Side-chain edits in a nanobody against a DUF2141 domain protein

The target, a DUF2141 domain-containing protein from Caulobacteraceae: MLKTLSLAVAMTLSATGAAAAELTLEFPEVGGGGQVSIAVFDNGEGWLRRTRPVWAETRAVGAGPIRVTRDLPPGAYAVMAYHDRNANGRLDTLPVGLPTEAYGFSNNSRGLFGPPAWRQAAFQLTGSGARQLIRLR

The starting binder, a 119-residue nanobody: QVQLAETGGGLVQPGGARTLSCAASESISSLDTIGWYRQAPGKPRELVAEIALFNYLRYGDSLKGRFTISRDNAANTVNLQMNNLAPEDTALYYCNAKRYKDRDATDYWGQGTQVTVSS

Computed backbone of the complex, before any changes:
């Protein structure tokens, strides 16, 4: 009975929209100026290699917490972010893997001497959406 | 359109050192990755070194810590320091940069600079 799909004008776009869910990232207590660089990955290889994120964004640090959203297909995701206090675009590790900038990862996960493994940082984005509150330290 | 230009190639003795430089027509901080690939005659092009997202450094497996990539923001260049060069390092060295959009990447390539290691 719904073969007519009375929304013929926007049928293709509505099907695309129905496959998306809202991911919200929040970075509380970011102060001191600079910017926050954010990358979201949907697979372990991209996570390991820092390549082909599904979403990358840089936001200036303002007066309050940073909140960003994006519509993405349901599935597994992981987030890495760092606070670049002087906006130089660098997140270097020392020879022993210690970071020089404040950073954070989804699930507030951490590795011993660097970023956590994919399975530690990954979370599910379901049809009802997902929210990740990530502390940069 | 990003244009990349390599300098620093040439003939070098075995065991020698050389620094390659890649200049970019746009700020290198606006590129998602930038680095070096090489291609020896009859071989596929392979990664040498790159600066990936979040300034993560990646090196090709065969280089064993002899090569170091670095960024010079004031000169707007990315440099490759090559040490203890051997004949197997003879290749055309290309600068490469990428911009990501979603899962796709746009690649930018330089013309390449030849490094030849022989006595």
């Amino acid at each position: 009975m719904l073969k007519t799909l009375s929304l013929a004008v926007a049928m293709t776009l509505s099907a695309t929209g129905a496959a998306a869910a809202e991911l919200t990232l929040e970075f509380p207590e970011v102060g001191g100026g600079g910017q926050v660089s954010i990358a979201v990955f949907d697979n372990g290889e991209g996570w390991l290699r820092r390549t082909r994120p599904v979403w990358a964004e840089t936001r200036a640090v303002g007066a309050g917490p940073i909140r960003v959203t994006r519509d993405l297909p349901p599935g597994a995701y992981a987030v890495m972010a760092y606070h670049d206090r002087n906006a130089n675009g660098r997140l270097d590790t020392l020879p022993v893997g210690l970071p020089t900038e404040a950073y954070g990862f989804s699930n507030n996960s951490r590795g011993l001497f660097g970023p956590p493994a994919w399975r530690q940082a990954a979370f599910q984005l379901t049809g009802s959406g997902a929210r990740q509150l990530i502390r940069l330290r | 359109q990003v244009q990349l230009a390599e300098t620093g190639g040439g003939l070098v003795q075995p065991g020698g050192a050389r620094t390659l430089s890649c200049a970019a027509s746009e700020s290198i901080s606006s590129l998602d990755t930038i680095g070096w690939y090489r291609q020896a005659p009859g071989k596929p092009r392979e990664l040498v070194a790159e600066i990936a997202l979040f300034n993560y450094l990646r090196y090709g497996d065969s280089l064993k810590g002899r090569f170091t990539i670095s960024r010079d923001n004031a000169a707007n260049t990315v440099n490759l320091q090559m040490n203890n060069l051997a004949p197997e390092d003879t290749a055309l060295y290309y600068c490469n940069a990428k911009r990501y959009k979603d899962r796709d990447a746009t690649d930018y390539w330089g013309q390449g600079t030849q490094v030849t290691v022989s006595s």

The site on the target includes an arginine-rich stretch from Arg49 to Pro53, a largely nonpolar patch of strand residues (Ala39, Phe41, Met80, Ala81, Tyr82), and a loop carrying Arg90 and Leu91. The binder meets it through its CDR2 and CDR3 loops. Numbering is sequential along each chain and follows no antibody scheme.

All structures and effects here come from comparing predicted complexes, and none is measured. Each variant edits the baseline, meaning the best binder so far.

1. N55D/R103E is classed as affinity-reducing in the prediction. In the baseline, Asn55 of CDR2 rests against target Arg90, and Arg103 of CDR3 forms a salt bridge with target Asp42. The variant has no reliable pose. Reversing the charge at 103 plausibly turns attraction into repulsion, but the two edits cannot be separated.

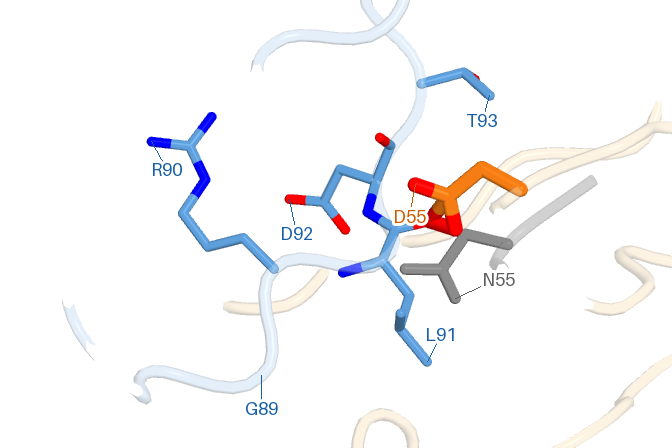
N55D near target Arg90 and Leu91, with the old side chain gray, the new one orange and target residues blue. Here and below, any dashes link polar atoms that lie close in one sampled model; a bond that most other predictions lack is treated as absent in the text.

2. With I34L/L57I, predicted affinity roughly matches the baseline. Neither position, in CDR1 and CDR2 respectively, holds a steady target contact before or after these swaps between isomers. Binder Leu53 gains a backbone hydrogen bond with target Arg50, to no evident benefit. The edits are dropped.

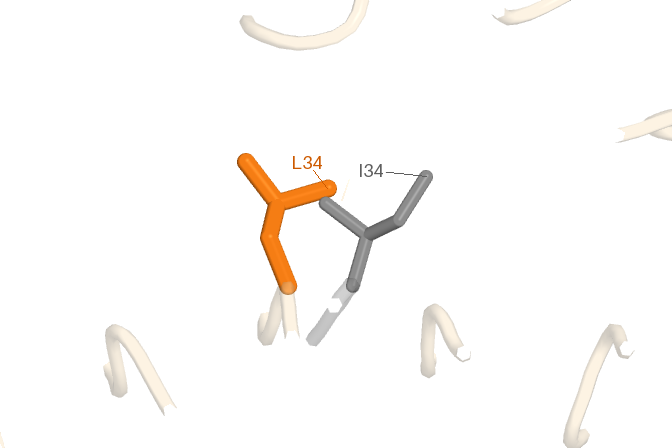
I34L, with no target residue close enough to draw.

3. For the D32N/R58N variant, the modelled interface binds far better. Arg58 of CDR2 sits near the like charge of target Arg49, whereas Asn58 packs against that residue and hydrogen-bonds to its backbone. Binder Leu53 also gains contact with target Phe41 and a backbone hydrogen bond with target Arg50. Replacing repulsion with a neutral polar contact is the likeliest explanation, although D32N, which makes no steady contact from CDR1, may contribute. Both edits enter the baseline.

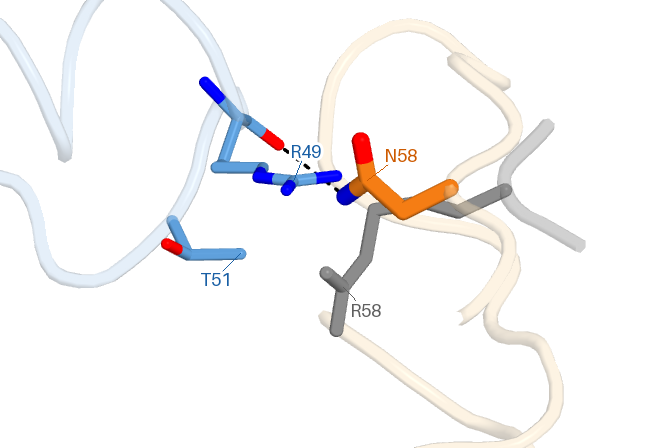
R58N beside target Arg49 and Thr51.

4. Y56E is expected to leave the strength of the complex about unchanged. Glu56 lies against target Arg49 and Arg50, as the tyrosine does, and binder Asn55 gains a hydrogen bond to the backbone of target Leu91. An acid might seem ideal beside two arginines, yet no salt bridge appears. This CDR2 position apparently needs no ring, but the baseline keeps its tyrosine.

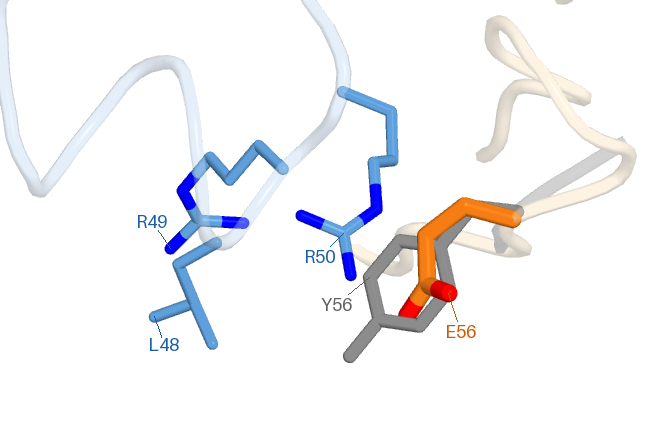
Y56E beside target Leu48, Arg49 and Arg50.

5. F54S/K98R registers a steep fall in predicted affinity. Phe54 of CDR2 covers target Ala39, Met80, Ala81 and Tyr82, while Lys98 of CDR3 only grazes target Arg52. The variant cannot be placed with confidence. Small, polar serine could not fill the space of a phenyl ring, which makes F54S the stronger suspect.

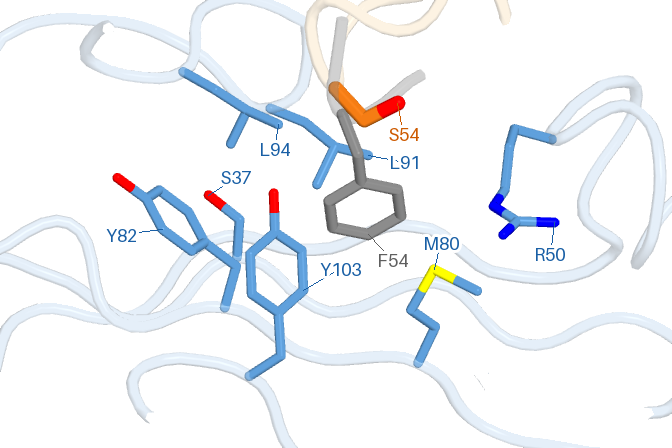
F54S, laid onto the earlier design's pose, near target Met80, Tyr82 and Leu91.

6. The computed effect of F54K/D102S/R103I on binding is a large reduction. The binder adopts a different pose, with Lys54 leaving the nonpolar patch for a salt bridge with target Asp42. In CDR3, Ser102 trades the aspartate's salt bridge with target Arg70 for a hydrogen bond to the target's Arg50 backbone. Position 103 loses its hydrogen bond to the backbone of target Asp71 and, as isoleucine, packs against target Ala39, Phe41, Arg50, Met80 and Leu91. The patch thus takes another hydrophobic group, but this arrangement seems a poor substitute.

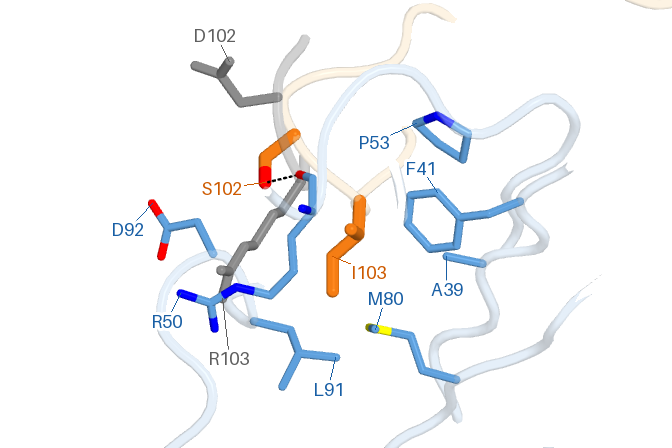
R103I and D102S, with the old binder laid onto the new pose, near target Phe41, Arg50 and Met80.

7. L53V/A105L falls in the affinity-reducing class, as modelled. Val53 of CDR2 retains the leucine's contacts with target Arg50 and Pro53 but no longer reaches target Phe41. In CDR3, Leu105 packs against target Arg52, which the alanine only brushes. The pose shifts, moving binder Tyr100 from target Arg52 and Pro53 to Val54 and bringing binder Lys98 near the like charge of Arg52. Either the shorter side chain or the added bulk could be responsible.

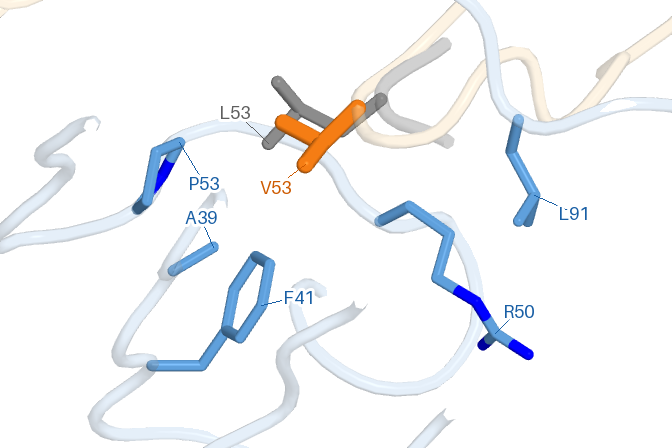
L53V near target Phe41, Arg50 and Pro53.

8. With S30E/A52E, predicted affinity is far below the baseline. Ser30 of CDR1 has no steady contact, while Ala52 of CDR2 sits against target Arg50. No dependable pose emerges for the variant. Glutamate may be too large for the alanine's place, despite its complementary charge, though S30E could share the blame.

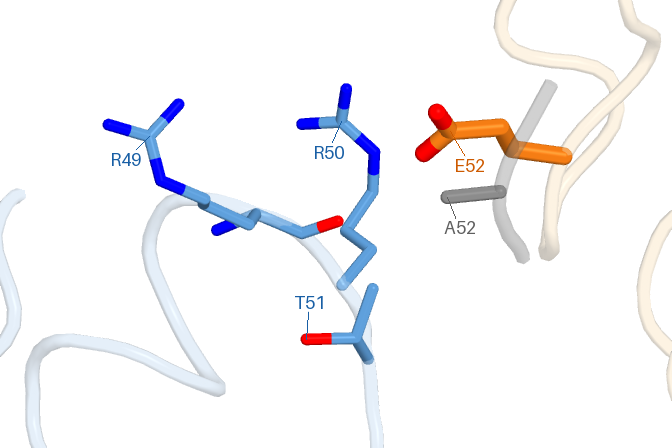
A52E beside target Arg49, Arg50 and Thr51.

9. For the F54H variant, the interface is predicted to bind far worse. Histidine keeps the contacts with target Met80 and Tyr82 and touches Ser37, but loses Ala39 and Ala81. A new hydrogen bond from binder Asn55 to the backbone of target Gly89 does not compensate. This single edit isolates position 54 and suggests that a smaller, more polar ring suits the patch poorly.

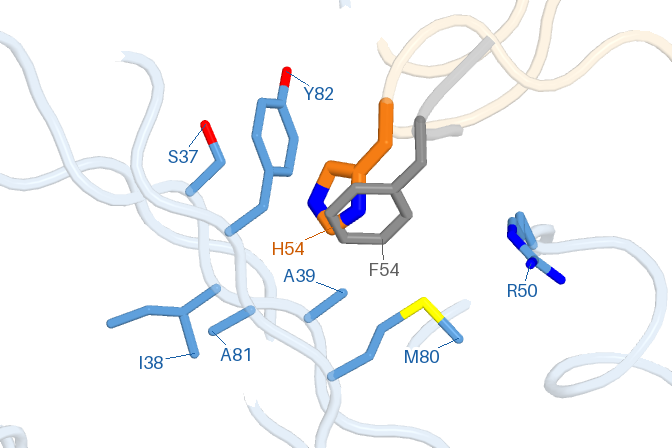
F54H near target Ser37, Ala39, Met80, Ala81 and Tyr82.

10. T33R/Y56W is expected to weaken the complex greatly. Thr33 of CDR1 makes slight contact with target Thr51, and binder Tyr56 lies against target Arg49 and Arg50. The variant yields no trustworthy pose. Another positive charge beside the target's arginines could be the cause, as could the bulk of tryptophan.

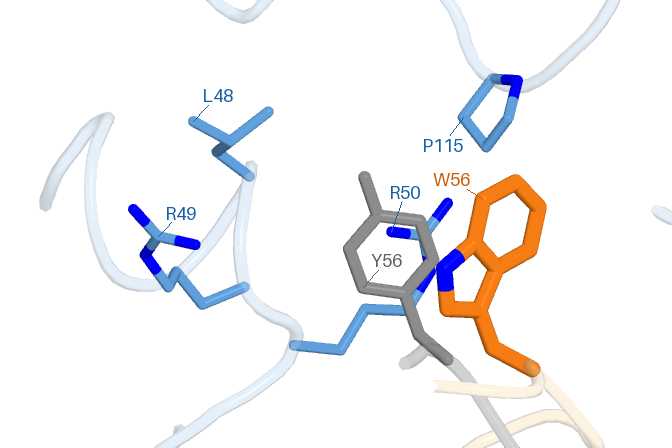
Y56W near target Leu48, Arg49 and Arg50.

11. L31F registers a rise in predicted affinity. Neither leucine nor phenylalanine at this CDR1 position touches the target steadily, so the contacts do not explain the gain. An effect on loop shape is one possibility. Phe31 joins the baseline.

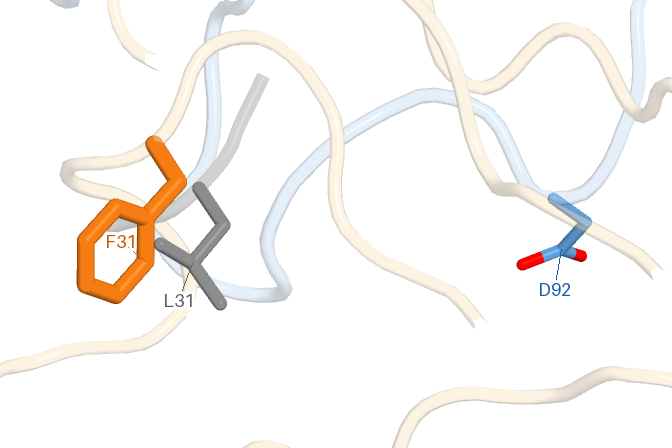
L31F with target Asp92 nearby.

12. The effect of T33Y/E50D on modelled binding is a large reduction. Binder Thr33 now has no steady contact, whereas Tyr33 packs against target Arg50, Thr51 and Pro53 and hydrogen-bonds to the Arg50 backbone. Shortening Glu50 of CDR2 removes a glancing contact with target Thr51. Elsewhere, binder Phe54 trades target Ser37 for Leu91, binder Tyr100 loses its hydrogen bond to the backbone of target Arg52, and binder Arg71 approaches the like charge of target Arg90. The added contacts may come at the expense of the surrounding fit.

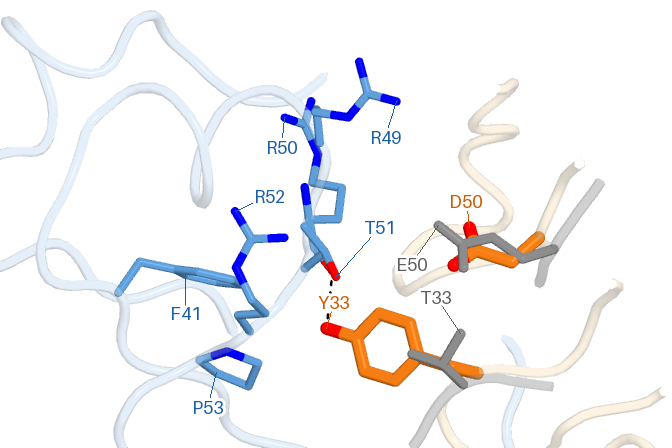
T33Y and E50D beside the target stretch from Arg49 to Pro53.

13. F54E/Y56F is classed as strongly affinity-reducing in the prediction. Binder Phe54 covers target Ser37, Ala39, Met80, Ala81 and Tyr82, with binder Tyr56 against target Arg49 and Arg50. The variant has no well-defined pose. Y56F removes only a hydroxyl, so the cost of putting a charge on the nonpolar patch is the more probable cause.

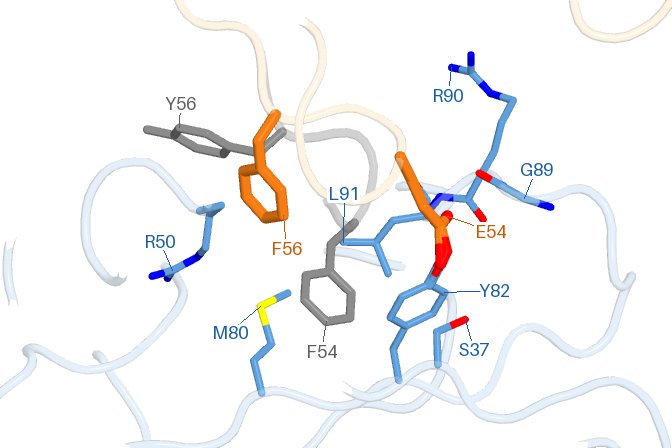
F54E and Y56F near target Arg50, Met80 and Tyr82.

14. With Y56K/K98R/D102E, predicted affinity rises above the baseline. Lys56 preserves the packing against target Arg49 and Arg50 despite the like charge of the latter, and Arg98, where lysine has no steady contact, comes near target Arg52, also positive. Binder Asp102 only skims target Val54, but Glu102 packs against target Trp55 and forms a backbone hydrogen bond with target Ala56. Binder Arg103 also reaches Trp55 and regains its hydrogen bond to the target's Asp71 backbone, while binder Leu53 loses target Phe41. The closer fit of CDR3 along the target strand may outweigh the repulsions, though no edit can be credited alone. All three are carried forward.

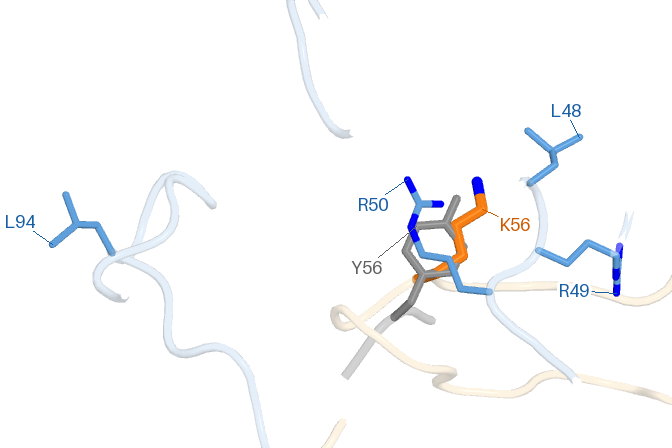
Y56K near target Leu48, Arg49 and Arg50.

15. For the I34L variant, the modelled interface binds about as well as the baseline. As in variant 2, neither side chain at this CDR1 position contacts the target steadily. Ile34 stays.

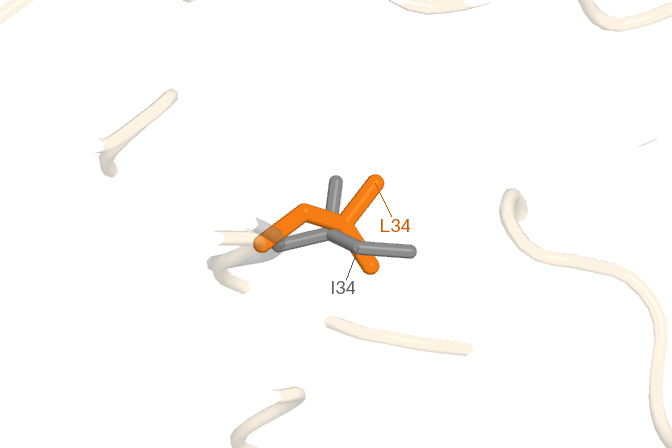
I34L, with no target residue within drawing range.

The best design is variant 14, which differs from the start by L31F/D32N/Y56K/R58N/K98R/D102E. It has a confidently modelled interface and is predicted to bind far better than the starting nanobody.

Its sequence: QVQLAETGGGLVQPGGARTLSCAASESISSFNTIGWYRQAPGKPRELVAEIALFNKLNYGDSLKGRFTISRDNAANTVNLQMNNLAPEDTALYYCNARRYKERDATDYWGQGTQVTVSS

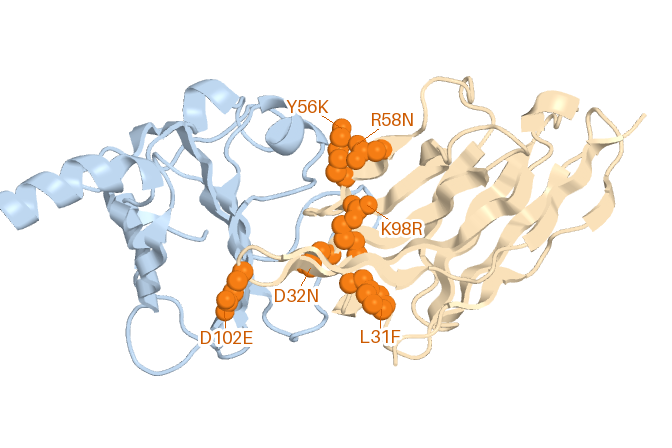
The whole final complex, with the target pale blue, the binder pale orange and the side chains that differ from the start as orange spheres.

The predictions favor an interface centered on CDR2, with a large nonpolar ring at binder position 54. In the best design, Phe54 packs against target Met80, Tyr82, Leu91, Tyr103 and Phe105, and every variant that replaces it fares far worse. Along the target's Arg49 to Pro53 stretch, they favor a small residue at binder position 52, leucine at 53 and neutral asparagine at 58, although the evidence for these comes from paired edits. Position 56 accommodates tyrosine, glutamate or lysine, and Phe31 helps for reasons that remain unclear.

Hydrogen bonds to the target's backbone recur across the modelled interface, from binder Ser29, Leu53, Asn55, Asn58, Tyr100, Glu102 and Arg103. In CDR3, the favored arrangement sets the Tyr100 ring against target Arg52 and Pro53, and the long side chains of Glu102 and Arg103 against target Trp55. The predictions argue against polar or charged residues at 54 and, less firmly, against bulk at 33 or 52 and an acid at 103. They give no support to adding acids merely because the site is rich in arginine.